A binder at this site on an SRPBCC family protein from Alphaproteobacteria must satisfy several kinds of chemistry at once. Exposed loop backbone offers hydrogen bonds, aspartates offer negative charge, and a nonpolar patch adjoins a helix face made largely of small residues. Any polar group buried here gives up water and needs a partner in return.

The target sequence is: MTTIQKTVRINADIDSVWAKISDTAGISNLIGFLASSVQNGDTRTCTLDQGGELVEKIISVDPKLKRVMYSITKSPLNMEFHAASMQVNETENGSELVWTVDLLPPESVEHMEPMLAGACADMETTLAS

The starting binder, a nanobody, is: QVQLQESGGGLVQAGGSLRLSCAASGRTSSIRIVGWFRQAPGKEREFVAAIYWRPGFTKYVDSVKGRFTISRDNSKNTVYLEMNSLKPEDTAVYYCGALTGVGRLPLSVSEVDYWGQGTQVTVSS

Folding the sequences together gives this model.
């Protein structure tokens, strides 16, 4: 079992950051390589800028915890298991996003980690705007 | 604060191959997307191909799909354009461009923050 965790420091208040994270249908507004995102109920479909799709199930949007949990159920990576959480926390100077991804098989880390890294670099800006 | 240097241009026969390199230096950690553009005499600079620094996703203009490949060396701050099956229509000055903000492919000329000086590619019939 393999876990990836990224922490993004964001120069914005927690309520503004949570508003963007909890708008799960709008994820493509936060991440450049997501060409589009469409959500119908708890199913989110993201189109990758390179081509291909991620189909995701939104499992939990918890305003008390300021946490979103989702899972990729279909992707070009053909993973055996994927679960992810996006936890927004208040910090002394703003906010932070803790993004945790658990996945199988372990070989999928090679492809998932760069996607998370790129997304986090974009979100440092887009979550603060 | 980002410098880009292209190399690998030259004269080649139609059907031939060339590999262009774009070496980045300076504040390379700020780079989000690197693209190749080209400008033929009397024409505007046009998009050829681009790659996200991470996760390495790529996009190409239709006229080069299947012939050109953009790639990045993970151990170096260098982006390559492998050009195969070259045609006289590919003759141009090729420029490397970098975007340091959030963007999407294909990368437009107006979005580029830093340009290289260009390298000439000439394809003879």
């Amino acid at each position: 079992m393999t876990t990836i965790q990224k922490t993004v420091r964001i120069n914005a208040d927690i309520d503004s950051v949570w508003a963007k994270i909890s708008d799960t249908a709008g994820i493509s507004n936060l991440i450049g390589f997501l060409a589009s995102s469409v959500q119908n109920g708890d199913t989110r479909t993201c189109t990758l800028d390179q081509g291909g799709e991620l189909v995701e199930k939104i499992i939990s949007v918890d305003p008390k915890l300021k946490r979103v949990m989702y899972s990729i159920t279909k992707s070009p990576l053909n993973m055996e298991f994927h679960a992810a959480s996006m936890q927004v926390n208040e910090t002394e100077n703003g906010s932070e996003l803790v993004w945790t991804v658990d996945l199988l098989p372990p070989e999928s880390v090679e492809h998932m980690e760069p996607m998370l890294a790129g997304a986090c670099a974009d979100m440092e800006t887009t979550l603060a705007s | 604060q980002v410098q880009l240097q292209e190399s690998g241009g030259g004269l080649v026969q139609a059907g031939g191959s060339l590999r262009l390199s774009c070496a980045a230096s300076g504040r390379t950690s700020s780079i989000r997307i690197v693209g190749w553009f080209r400008q033929a005499p009397g024409k505007e600079r046009e998009f050829v191909a681009a790659i996200y620094w991470r996760p390495g996703f790529t996009k190409y203009v239709d006229s080069v799909k299947g012939r050109f490949t953009i790639s990045r060396d993970n151990s170096k701050n260098t982006v390559y354009l492998e050009m195969n099956s070259l045609k006289p229509e590919d003759t141009a000055v090729y420029y490397c461009g970098a975007l340091t903000g959030v963007g999407r492919l294909p990368l437009s000329v107006s979005e580029v923050d830093y340009w290289g000086q260009g390298t000439q590619v000439t394809v003879s019939s």

Residues are numbered sequentially along each chain, without an antibody numbering scheme. All structures and binding outcomes here are computed, and none has been checked by experiment.

At the start, the binder's CDR2 lies across target F33, D49 and M115. Its CDR1 forms a salt bridge from R32 to target D122, and its CDR3 reaches the loop around target G32. Replacements always refer to the binder, and each round builds on the best design so far, the current lead.

Round 1 makes S29D in CDR1 with R54Y and P55A in CDR2, and this variant is predicted to be a stronger binder than the start. R54 had a salt bridge to target E113 and touched A117. Y54 gives up the bridge and lies along target A117, G118 and A121, whose small size plausibly leaves room for a flat ring. A55 keeps target F33 but loses proline's contacts with P114 and M115. Position 29 has no steady contact either way. The credit cannot be divided, and all three replacements carry forward.

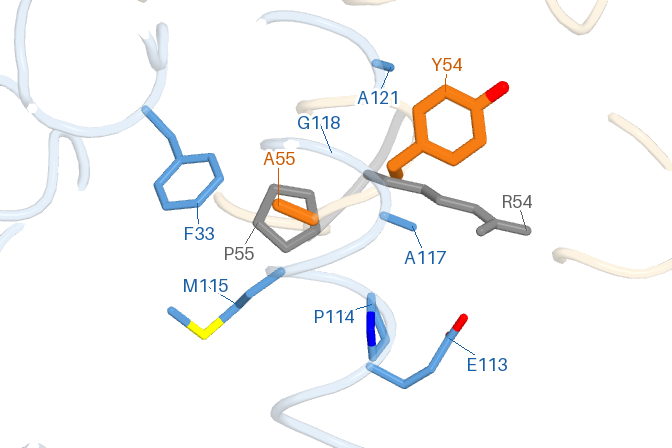
R54Y and P55A near target F33, E113 and A117, with old side chains gray, new ones orange and target residues blue. Only one of the repeated predictions is pictured each time, with dashes for its possible hydrogen bonds; the text counts only contacts that most of the models share.

Round 2 enters Y54R and V102R, and the predicted effect is strongly unfavorable for binding. Arginine at 54 loses target A121 without recovering the E113 salt bridge. In CDR3, V102 rested on target D122 and T126, whereas R102 leaves that helix to hydrogen-bond with the backbone of target N29. The new bond apparently does not repay the lost packing. The lead stays.

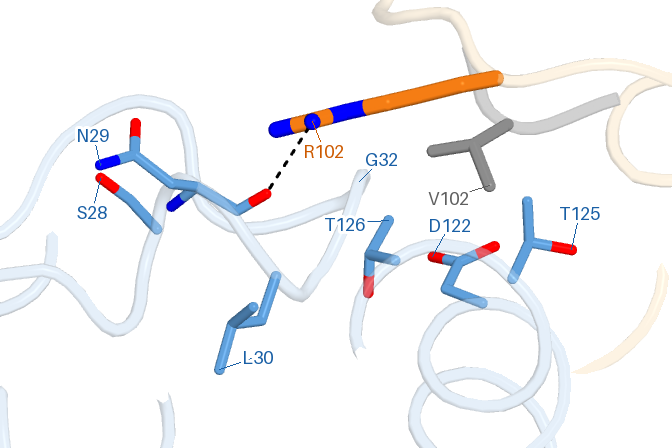
V102R near target N29, D122 and T126.

Once R104K and P106D enter CDR3 in round 3, the binder is predicted to become much tighter. K104 keeps arginine's hydrogen bonds to the backbone of target G32 and L34 and its contact with D49, while letting go of A35. Binder L105 now also packs against target D49. Lysine's compact charged tip may suit this loop's carbonyls better. Position 106 has no steady contact before or after, though it could alter the shape of CDR3. Both replacements join the current lead.

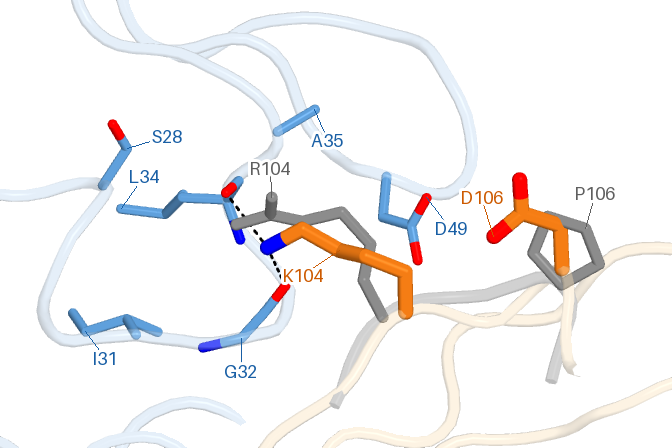
R104K and P106D, with target G32, L34, A35 and D49.

The V102I, K104Y and L105F variant of round 4 is predicted to bind far more weakly than the current lead. The model cannot place it reliably, so only the old contacts can guide us. Tyrosine removes the charged group that bonded to the backbone of target G32 and L34, while both other replacements add bulk to CDR3.

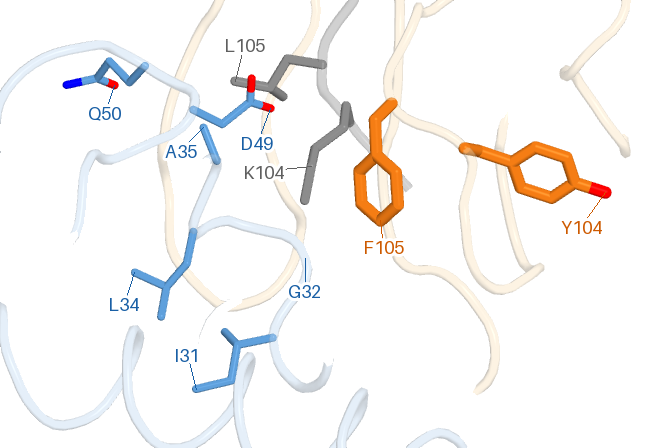
K104Y and L105F overlaid on the earlier pose, near target G32, L34 and D49.

Round 5 brings Y52F, Y54E and L105F, with a computed effect on binding that is sharply unfavorable. No dependable complex emerges. Binder Y52 hydrogen-bonded to target D49 and the G32 backbone, and phenylalanine lacks the hydroxyl for this. Glutamate at 54 also brings charge to a nonpolar stretch of helix. Either could contribute.

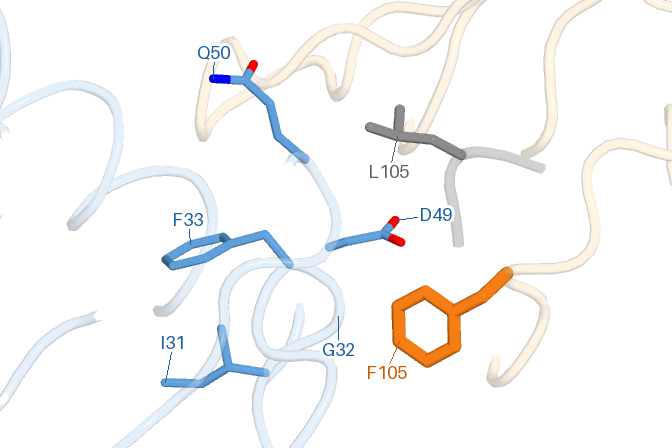
L105F overlaid on the earlier pose, near target D49 and Q50.

With V102I, G103V and L105T in round 6, the binder is expected to become much weaker. I102 shifts from target D122 to T126, and V103 meets target I31, where glycine only grazed G32. T105 loses leucine's packing and backbone hydrogen bond with target D49, and binder K104 slips off D49 too. A run of beta-branched residues may keep CDR3 from settling against that aspartate.

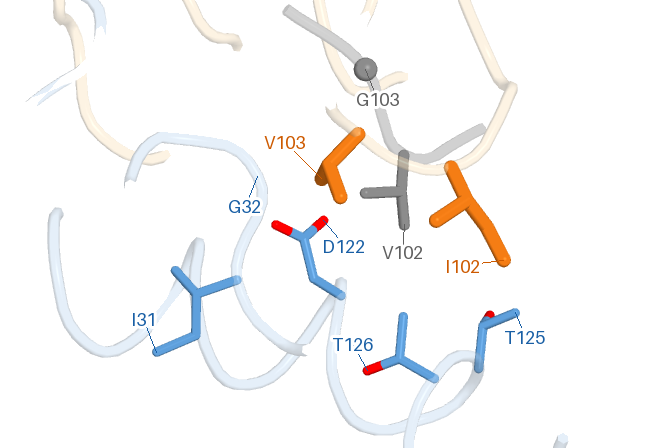
V102I and G103V near target I31, D122 and T126.

Round 7's variant, A55P with L99K and K104R, is a weaker binder than the current lead in the prediction. P55 regains target P114 and M115, and R104 regains A35, while position 99 has no steady contact either way. However, binder Y52 stops packing on target G32, and Y54 loses G118 and A121. Proline may gain its contacts at its neighbors' expense, although it is not tested alone.

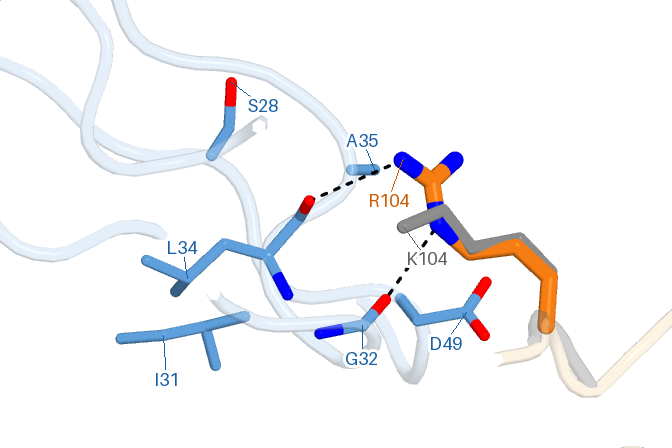
K104R beside target G32, L34, A35 and D49.

Round 8 combines A55T, V102K and K104R, and the modelled effect is heavily against binding. T55 adds target M115, and K102 spreads beyond D122 to T126 and the loop from N29 to G32. R104 trades the backbone bonds to target G32 and L34 for one to A35. Binder F57 loses target L48, and binder K59 loses its bond to the D49 backbone. The added contact seems to displace better-matched interactions.

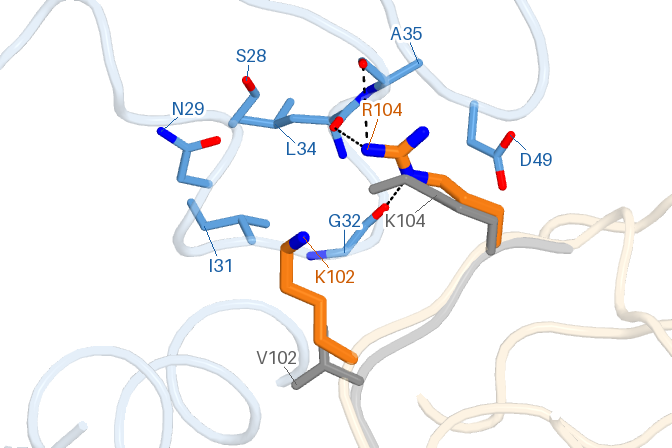
V102K and K104R near target N29, G32, L34 and A35.

Once round 9 introduces R32S, F57Y and L105Q, predicted binding becomes far weaker. The binder's position is uncertain, but serine cannot reproduce R32's salt bridge to target D122. F57 sat among target F33, L48, Q50 and M115, a mostly nonpolar setting where an added hydroxyl may lack a partner. Glutamine also replaces the leucine that lay against target D49.

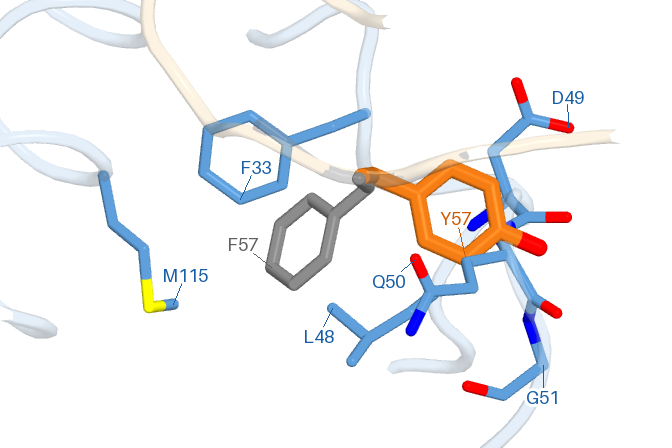
F57Y overlaid on the earlier pose, among target F33, L48, Q50 and M115.

The A55W and K104H variant in round 10 is computed to be a much weaker binder than the current lead, and it has no trustworthy docking geometry. Tryptophan may crowd the spot where alanine touched target F33. Histidine, shorter than lysine and mostly neutral, is probably a poor substitute at the backbone of target G32 and L34.

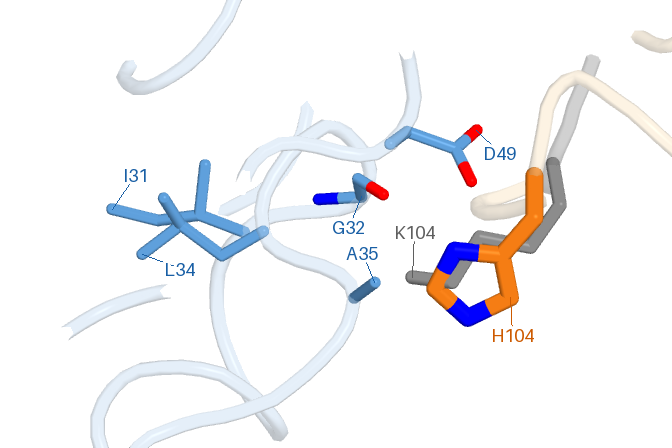
K104H near target G32, L34 and D49.

Round 11 enters Y52D, Y54L and G56E, predicted to be very unfavorable for binding. D52 only brushes target F33, losing tyrosine's packing and hydrogen bonds at G32 and D49. L54 loses target A121, while E56 moves from glycine's faint contact with Q50 to touch P114. Binder G103 gains hydrogen bonds to target F33 and D122, but binder K59 loses its salt bridge and backbone bond with D49, and R32 its bond to A121. Added negative charge near target D49 plausibly disrupts this network.

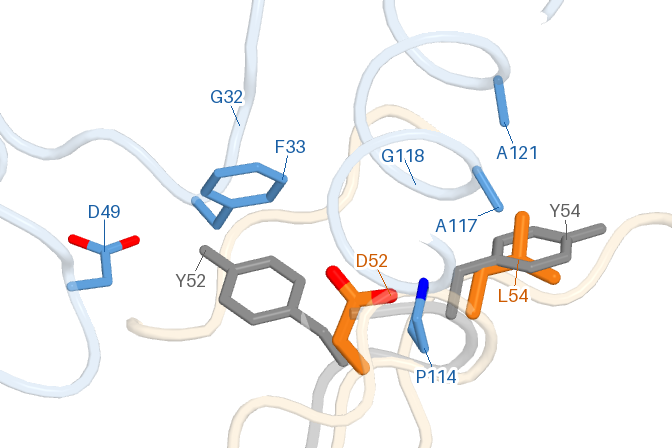
Y54L and Y52D near target F33, D49, A117 and G118.

After R32Y, Y54F and F57Y are introduced in round 12, the binder is expected to hold far more weakly. The two CDR2 changes merely remove and add a hydroxyl, yet no reliable arrangement is found. Losing the charge that paired with target D122 is a likely contributor, so this round says little about whether position 54 needs its hydroxyl.

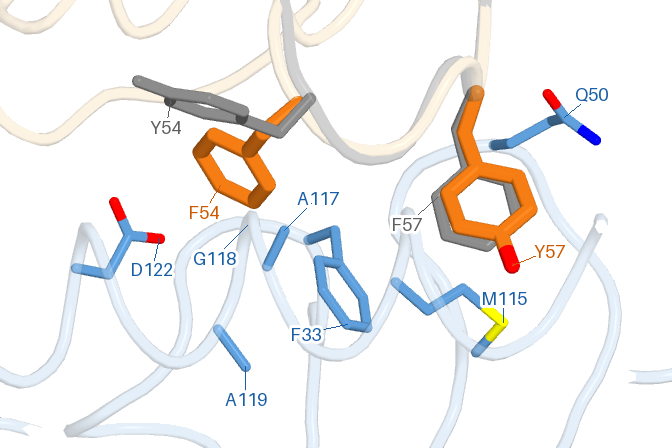
Y54F and F57Y overlaid on the earlier pose, near target F33, M115 and A117.

Round 13's Y52T, F57S and V102Y variant is predicted to be far weaker than the current lead, with its placement unresolved. Small polar residues replace both rings that packed on target F33, probably leaving it poorly covered. Tyrosine also demands more room than valine did beside target D122.

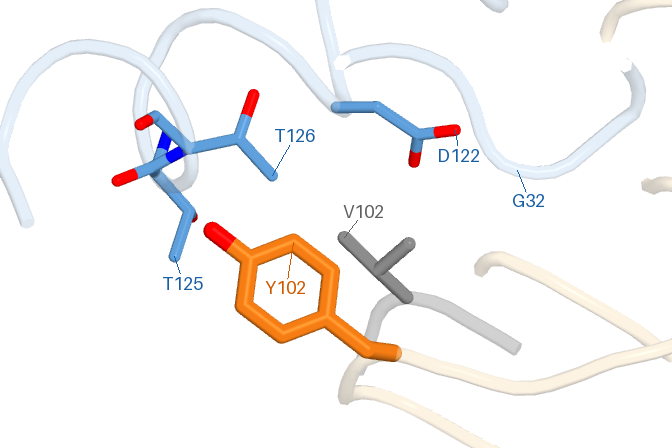
V102Y overlaid on the earlier pose, near target D122 and T126.

For Y52L and L105S in round 14, the computed effect is strongly unfavorable for binding, and the model settles on no convincing complex. Both original residues touched target D49. Leucine at 52 stays hydrophobic but cannot make tyrosine's hydrogen bonds, and serine at 105 offers little packing surface.

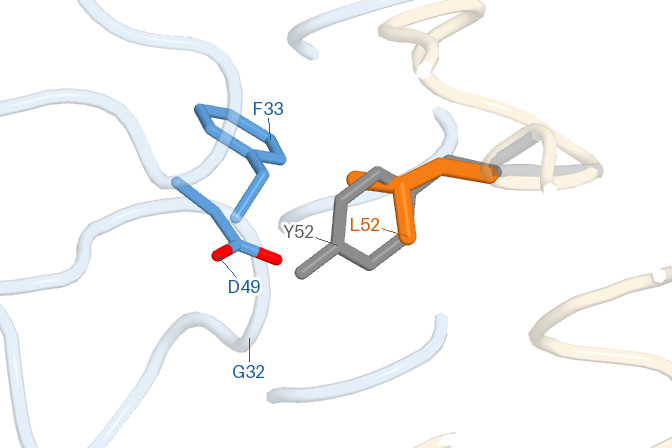
Y52L overlaid on the earlier pose, beside target G32, F33 and D49.

Once F57Y, G103S and L105F are in place in round 15, the binder is predicted to become much weaker. Each adds bulk, respectively near target L48, G32 and D49. Crowding is possible, but without a credible structure the contacts cannot identify the cause.

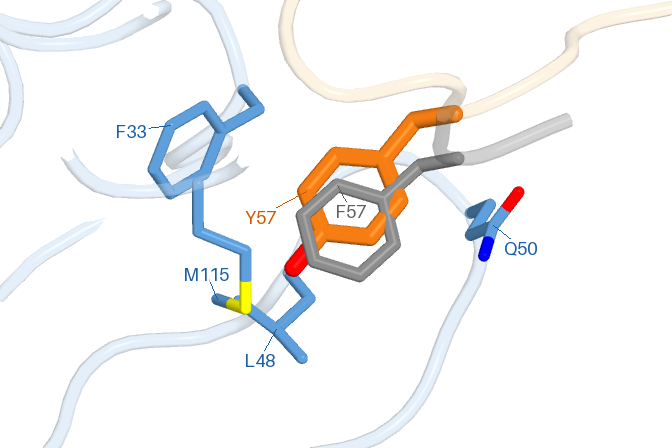
F57Y with target F33, L48, Q50 and M115.

The F57Y and K104E variant of round 16 is modelled as a far weaker binder than the current lead, and its orientation is unclear. Glutamate cannot donate lysine's hydrogen bonds to the target backbone and should repel target D49. F57Y always appears with other replacements, so its own cost remains unknown.

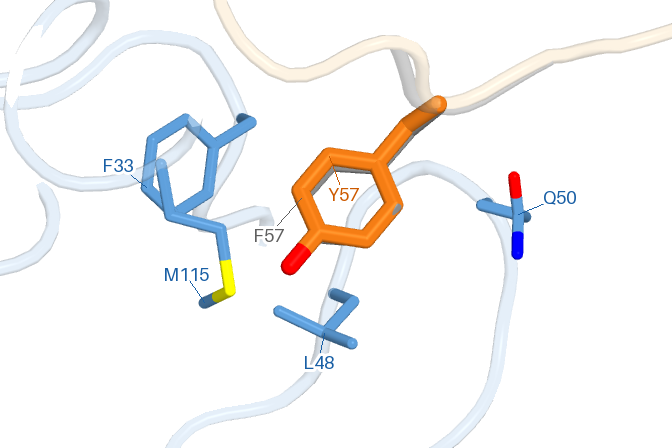
F57Y overlaid on the earlier pose, near target F33 and M115.

Round 17 enters Y54I, T58R and L105E, with a large unfavorable effect on predicted binding and no secure placement. Isoleucine lacks the flat face that covered the target helix, and glutamate puts negative charge beside target D49. T58 bonded to target Q50 through its backbone, so that contact says little about arginine's role.

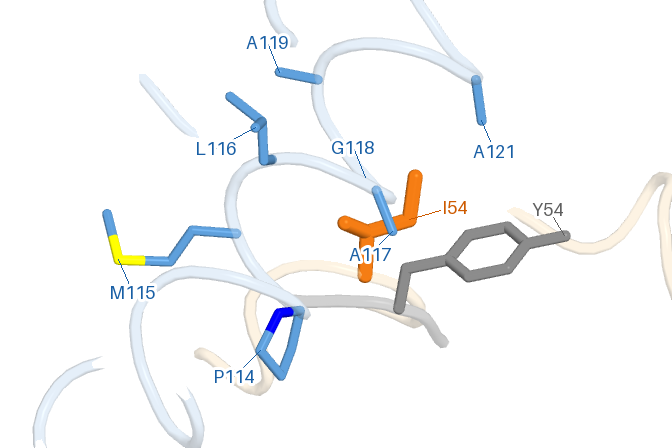
Y54I overlaid on the earlier pose, along target A117, G118 and A121.

With A55L and F57V introduced in round 18, the binder is expected to become far weaker. L55 adds target M115, but V57 keeps only Q50, abandoning F33, L48 and M115. Binder Y52 loses its hold on target G32, and binder T58 its bond to Q50. Extra bulk at 55 apparently cannot stand in for the ring at 57.

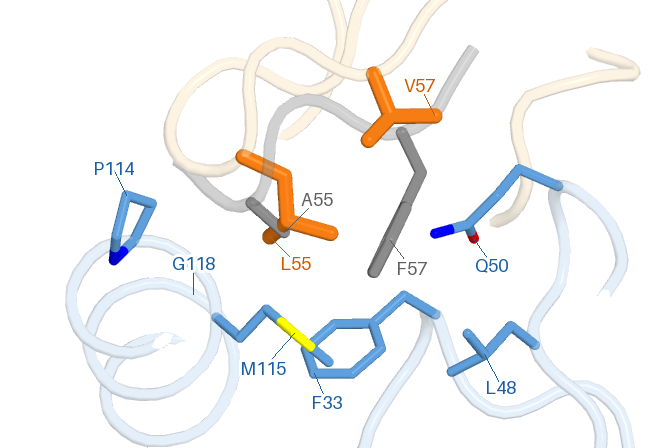
A55L and F57V among target F33, L48, Q50 and M115.

The best design overall comes from round 3 and carries S29D, R54Y, P55A, R104K and P106D. It is predicted to bind far better than the start, with a confidently modelled interface.

Its sequence is: QVQLQESGGGLVQAGGSLRLSCAASGRTDSIRIVGWFRQAPGKEREFVAAIYWYAGFTKYVDSVKGRFTISRDNSKNTVYLEMNSLKPEDTAVYYCGALTGVGKLDLSVSEVDYWGQGTQVTVSS

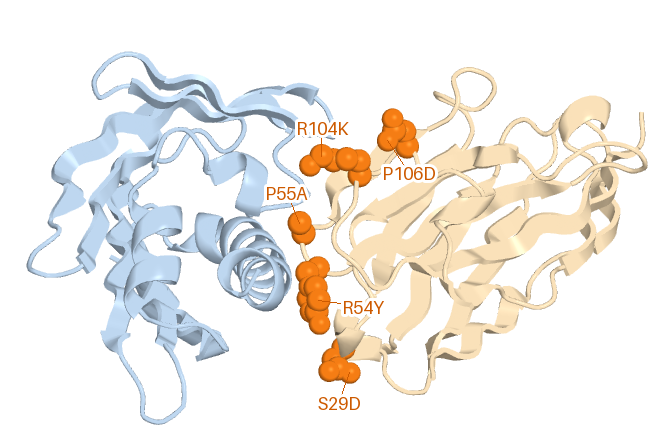
The final complex, with the target pale blue, the binder pale orange and side chains that differ from the start as orange spheres.

Because replacements always come in groups, each preference is an inference. The predictions favor aromatic CDR2 residues: Y52 packing on target F33 and bonding to G32 and D49, Y54 along the helix from A117 to A121, and F57 in the patch formed by F33, L48 and M115. Position 55 appears best kept small. They favor positive charge at binder R32 for target D122, at K59 for D49, and at K104 beside the backbone of G32 and L34. Modest aliphatic side chains suit binder V102 and L105, with glycine at 103, and the backbones of binder T58 and L105 bond to target Q50 and D49. The predictions disfavor acidic groups near target D49, loss of the CDR2 rings, added bulk at binder 55, 102 or 103, and new contacts gained at the expense of these established ones.